A tryptophan on a β-strand is the landmark of this site on a phage protein from Burkholderiaceae. The 67-residue starting minibinder surrounds it with two helices and a strand of its own. All structures and outcomes described here are model predictions rather than experimental results.

Target: MLENLKALHEAIERDMRVKLPTIKRIEAYPRLGQKIETPLIAIELNEFEPGHDDGTGDVPLIARMQARVVFDPIDDGAELAVREVAARVAMVVHGNTWELPITPGKVVQVAEDPFRPQLDTYCVWLVEWTHEFGLGIELDDIPDGRAILWGVDPDTGPDSEGQYWDPGAEGGES

Starting binder: SEEIEKLLKLMQSTSNTFKEVQKKKSKELSKEFLEGLSEAFKLHKKIFPGTKLIVRIVDEEEAKKNQ

Predicted starting complex, target first:
């Protein structure tokens, strides 16, 4: 059982900092201003999918993790560098358990990131991978100011942002 | 159809519980959210076994754009 998401995020940050020492910022949920300090690897837990019930009473989840590799396009070689670092990130996460009671990381995608307004002037590549675990009862590690949206495969993933919705904002309050 | 209505109500309730978790950071609310999430996943799989229900965590401002 994974006790909380903090342990997962901190383990990822720590191991990536060791294995990618030339990357200035490696952070979960970084605060981004108008000018982003680069190079950056931004880490977040993007989605939950149903996991396999193992009968322990824990909630079985598959977490889809994202690492966004961000370079300034003004820097010479930025397009190659962003791809090289994304490939290295994929190598770090693949098969990695971070010494936690979770399944080894399974890389799902390494590709140029879809448009995001905060990053629209940067070279951005996305690494997605999954872990499966039983999660305990603590969600304190998700930053404030977040909401959930629901999606149904295959209309999911980074290219399907308009396909998710929030049924909690509409009727059914009673 | 009645099962679909139950699923939608469960998803709505679970979304509202997450909003409360964001406000209060309570273990009781976190447990309620995770149970609601688990039940929604199970019910969806029962109704639509060929697909998966997925939850994405987004910034509140992005959530408003999808409403």
């Amino acid at each position: 059982m994974l006790e909380n998401l903090k342990a997962l995020h901190e383990a990822i940050e720590r191991d990536m900092r060791v294995k990618l020492p030339t990357i200035k910022r490696i952070e979960a949920y970084p605060r981004l201003g108008q000018k982003i300090e680069t190079p950056l690897i931004a880490i977040e837990l993007n989605e939950f999918e149903p996991g396999h019930d193992d009968g322990t009473g824990d909630v079985p989840l598959i977490a889809r993790m994202q690492a966004r590799v961000v370079f300034d396009p003004i820097d010479d070689g930025a397009e190659l560098a962003v791809r090289e670092v994304a490939a290295r990130v994929a190598m770090v996460v693949h098969g990695n358990t971070w010494e936690l009671p979770i399944t080894p990381g399974k890389v799902v995608q390494v590709a140029e990131d879809p448009f995001r307004p905060q990053l629209d002037t940067y070279c951005v590549w996305l690494v997605e991978w999954t872990h499966e675990f039983g999660l305990g009862i603590e969600l304190d590690d998700i930053p404030d100011g977040r909401a959930i949206l629901w999606g149904v495969d295959p209309d999911t993933g980074p290219d399907s942002e308009g396909q998710y919705w929030d049924p909690g904002a509409e009727g059914g309050e009673s | 159809s009645e099962e679909i209505e139950k699923l939608l109500k469960l998803m709505q309730s679970t979304s509202n519980t997450f909003k409360e978790v964001q406000k209060k950071k309570s273990k009781e609310l976190s447990k309620e959210f995770l149970e609601g999430l688990s039940e929604a996943f199970k019910l969806h799989k029962k109704i639509f076994p060929g697909t998966k229900l997925i939850v994405r965590i987004v910034d509140e401002e992005e959530a408003k754009k999808n409403q």

The tryptophan is target W150. The binder's strand pairs with two target strands, around F48 and G151. Each mutant is built on the working design, the best so far, and compared with it.

## K45Q and I54H

Once K45Q and I54H are introduced, the binder is predicted to bind more tightly. Position 45 makes no lasting contact either way. On the strand, histidine keeps isoleucine's backbone pairing with target G151 and adds a hydrogen bond to target E47, plausibly suiting this acidic patch. Both swaps enter the working design.

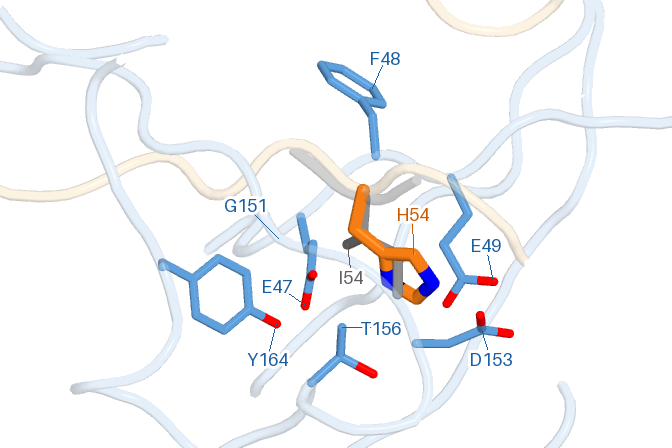
I54H beside target E47, E49 and G151, with the old side chain gray, the new one orange and target residues blue. These views use one predicted model apiece and draw its polar contacts as dashes; only those that persist from model to model count as bonds in the text.

## V21A and H54I

V21A with H54I yields a binder predicted to grip less firmly. Alanine gives up a marginal contact with target L139, and isoleucine cannot hydrogen-bond to target E47. This fits a preference for histidine without isolating it.

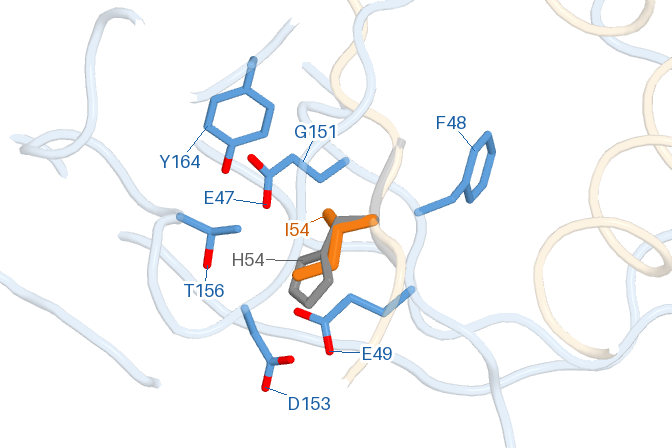
H54I beside target E47, E49 and T156.

## L8M and H54D

Next to the working design, the L8M/H54D mutant binds worse in the model. Methionine newly reaches target W165, but aspartate puts a negative charge beside target E47 and E49, and binder R56 loses its salt bridge to E47. Repulsion is a likely cause.

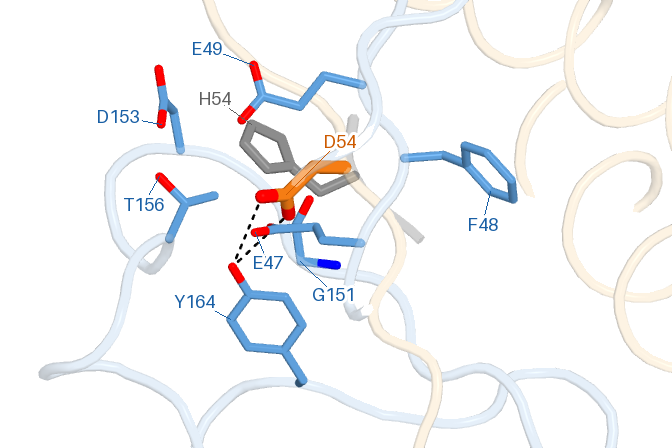
H54D among target E47, E49 and Y164.

## K52R and V55N

If the binder undergoes K52R and V55N, its complex is expected to form less readily. Arginine gains a salt bridge to target E49. Asparagine keeps valine's contacts, but placing a polar amide against hydrophobic target I148 and W150 probably costs more.

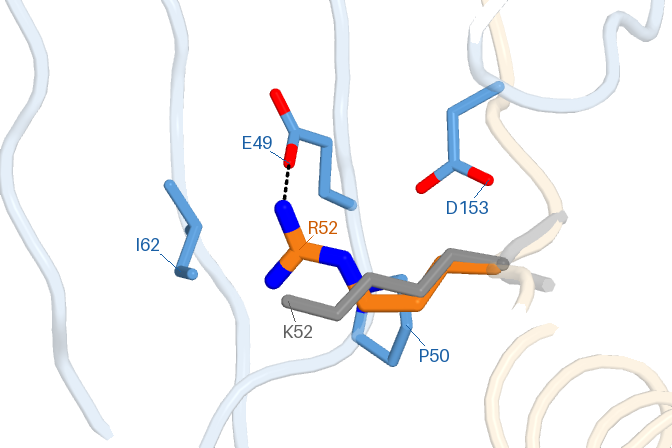
K52R near target E49, P50 and D153.

## S15M and L53K

With S15M and L53K, predicted binding becomes far weaker. Methionine touches more of the target but forfeits serine's hydrogen bond to target W150, while lysine brings a charge to where leucine lay against that ring. Either change could spoil the tryptophan's surroundings.

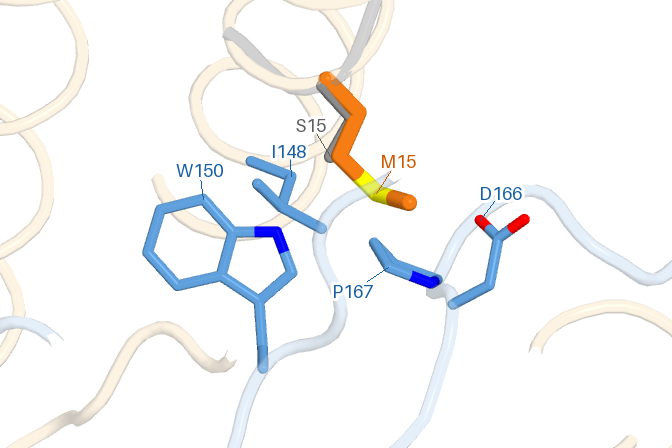
S15M beside target I148, W150 and P167.

## Q22V and D59E

Q22V and D59E give a binder with a firmer predicted grip. Valine trades glutamine's hydrogen bonds to the backbone of target G145 and R146 for packing against target I142 and D144. Glutamate keeps aspartate's salt bridge to R146 and, being longer, also lies against that residue. Both swaps are carried forward, with their individual shares unresolved.

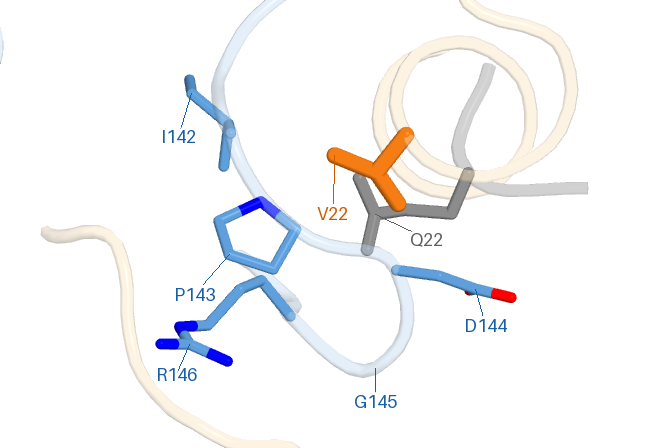
Q22V beside target I142, D144 and R146.

## E20Q and H54V

Against the updated working design, the E20Q/H54V mutant is predicted to bind far worse. Position 20 has no stable target contact before or after. Suspicion therefore falls on valine, which keeps the strand pairing but loses the hydrogen bond to target E47.

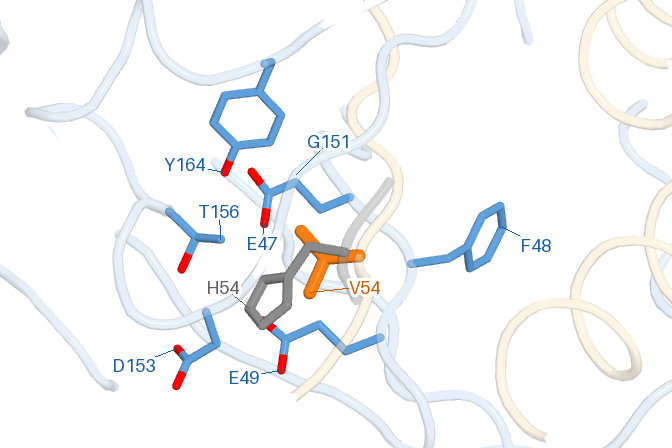
H54V near target E47, E49 and G151.

## K19V and H54V

When H54V is paired with K19V, the complex is expected to form far less readily. V19 gains a contact with target A147, while the bond to target E47 again disappears. Two large losses sharing H54V strengthen the case against it.

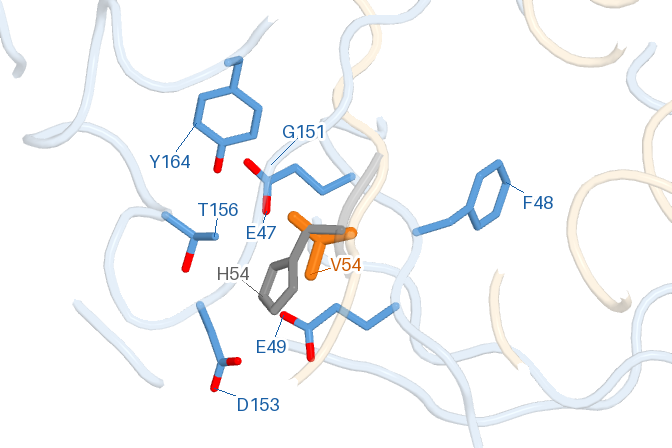
H54V near target E47, T156 and Y164.

## Q12S and N66F

Once Q12S and N66F are made, the modelled binder becomes far weaker. Q12 rests on target G168 and N66 on target L149 in the working design. The mutant cannot be placed reliably on the target, so contacts offer no explanation.

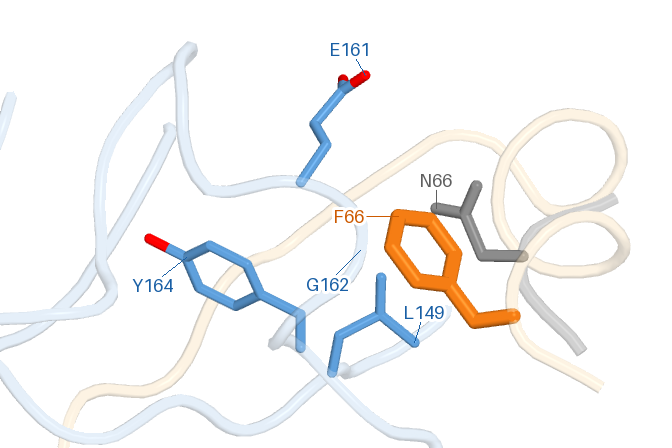
N66F near target L149, E161 and Y164.

## M11I and E59D

M11I with E59D yields a much looser predicted grip. Branched isoleucine retains target W150 and P167 but misses W165, and the shorter aspartate only grazes target R146. Reach may matter at both positions, although aspartate does form that salt bridge in the starting design.

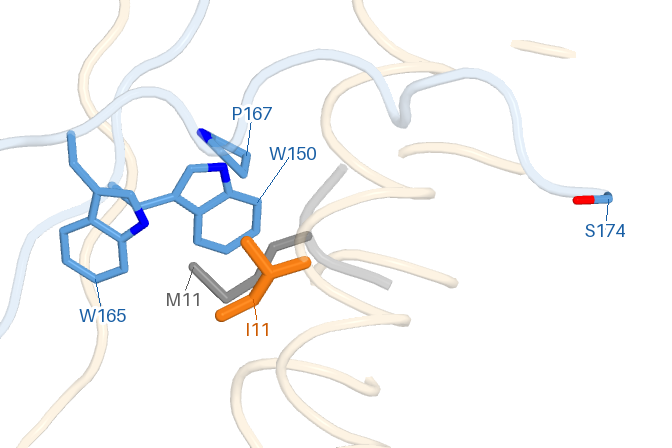
M11I among target W150, W165 and P167.

## V22P and H54T

The V22P/H54T mutant binds far worse than the working design in the model. Threonine preserves a hydrogen bond to target E47 but loses contact with target T156. Proline shifts from target I142 toward P143 and, lacking a backbone NH, may disturb the first helix.

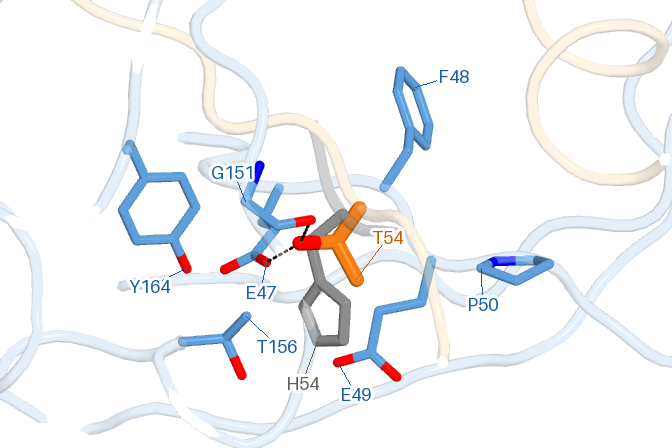
H54T beside target E47, E49 and G151.

## L53Y and I57F

If the binder takes L53Y and I57F, its complex is predicted to form far less readily. L53 normally meets target W150, and I57 fits among target L45, I142 and R146. Aromatic rings may be too bulky there, but the mutant's position is too uncertain to tell.

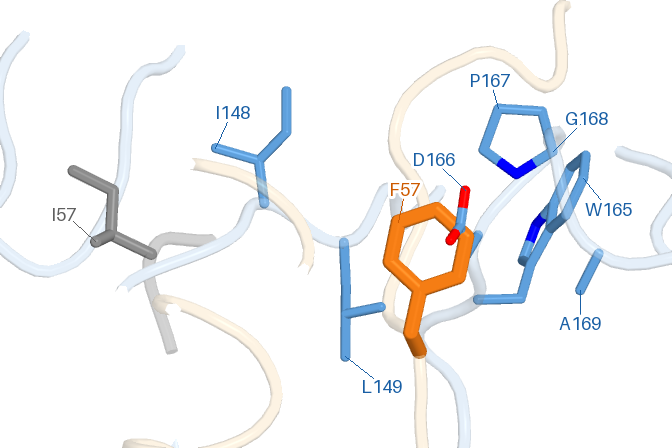
I57F, with the mutant laid onto the earlier design's pose, near target I148, L149 and W165.

## K27H and F41M

With K27H and F41M in place, predicted binding weakens. Histidine still touches target E138, and methionine keeps phenylalanine's neighbors, target F48, E49, P50 and L61. These contacts explain little, though a rigid ring may fill the space better.

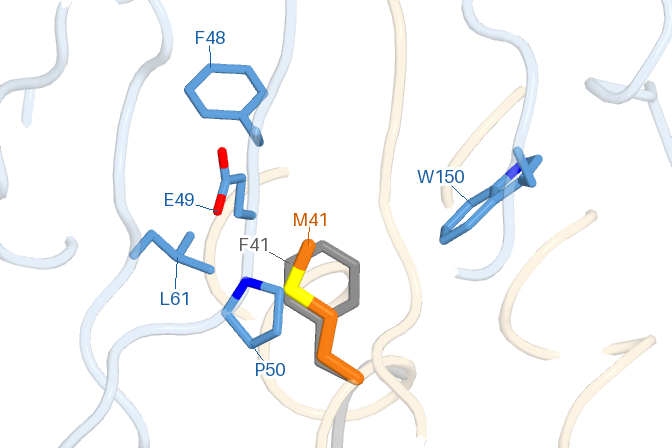
F41M among target F48, P50 and L61.

## K42H and E59Y

K42H and E59Y produce a binder expected to grip far less firmly. Histidine loses lysine's contact with target V59. Tyrosine finds new hydrogen bonds to target Y29 and the L45 backbone but abandons the salt bridge to target R146, which they apparently cannot replace.

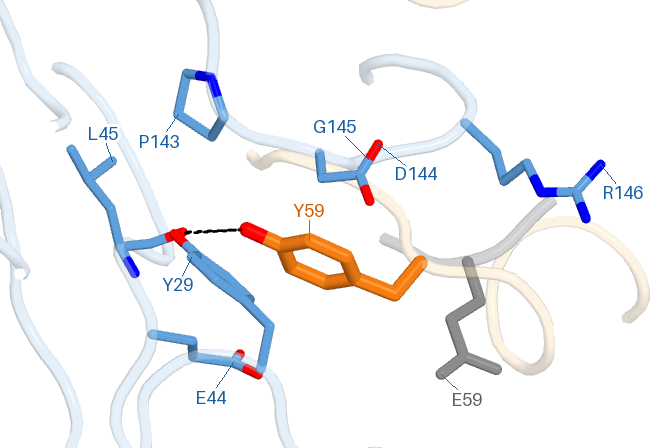
E59Y near target Y29, L45 and R146.

## M11L and E60D

Next to the working design, the M11L/E60D mutant is predicted to bind worse. Leucine keeps all of methionine's partners, and aspartate retains the backbone bond to target G145. Binder F33 and L34 lose touch with target F48, but the local contacts leave the cause unclear.

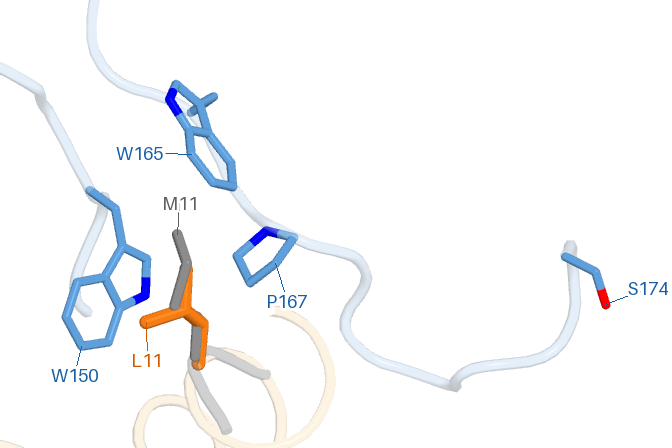
M11L among target W150, W165 and P167.

## F18V and H54N

After F18V and H54N, the modelled complex forms much less readily. Asparagine still hydrogen-bonds to target E47. Valine, however, reaches only target I148, whereas phenylalanine also covers I142, R146 and A147. The lost packing is the likelier cause.

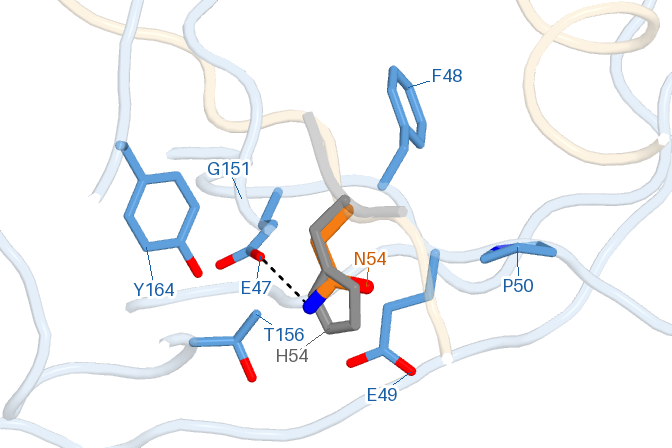
H54N beside target E47, E49 and T156.

## H54Y and E60K

Once H54Y and E60K are introduced, the predicted affinity falls sharply. Tyrosine hydrogen-bonds to target D153 instead of E47. Lysine keeps glutamate's contacts but brings a positive charge beside target R146. Either could be responsible.

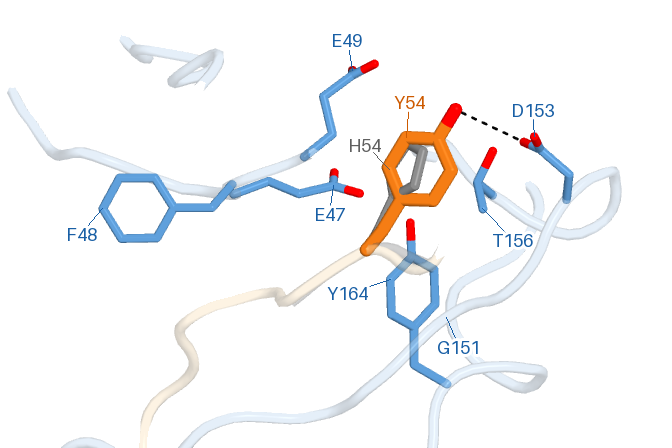
H54Y among target E47, E49 and D153.

## V22I and E62D

V22I with E62D yields a binder predicted to hold the target less firmly. Isoleucine meets target I142 and D144 as valine does, and aspartate withdraws from the like charge of target E161. Neither change clearly explains the decline.

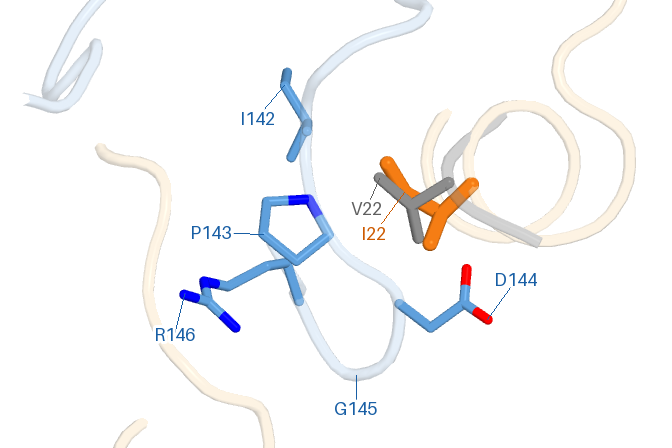
V22I beside target I142 and D144.

## What the predictions favor

The best design carries Q22V, K45Q, I54H and D59E. It is predicted to bind far better than the start, with a confidently modelled interface.

Final binder: SEEIEKLLKLMQSTSNTFKEVVKKKSKELSKEFLEGLSEAFKLHQKIFPGTKLHVRIVEEEEAKKNQ

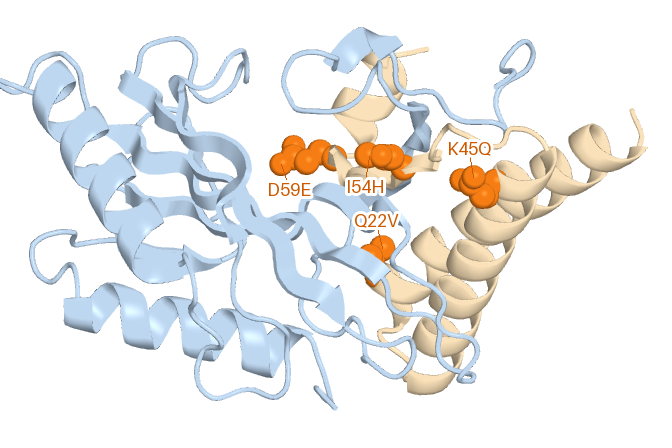
The final complex, with the target pale blue, the binder pale orange and side chains that differ from the start as orange spheres.

The predictions favor a binder strand, spanning positions 52 to 59, that pairs with the target's backbone and offers compact hydrophobic side chains at 53, 55 and 57. Histidine at 54 and arginine at 56 suit target E47, while glutamate at 59 suits target R146. Every mutant replacing H54 fares worse, even those keeping its hydrogen bond, though each carries a second swap.

On the helices, the favored design places methionine at 11 and a small hydrogen-bonding serine at 15 against target W150. It has phenylalanines at 18 and 41 and valine at 22, with F33, L34 and L37 covering target F48.

Because the swaps come in pairs, the cautions are inferences. The predictions argue against acid near target E47 and E49, charged or bulky strand residues against W150, proline in the first helix and a smaller side chain at 18. Extra contacts alone do not ensure tighter predicted binding.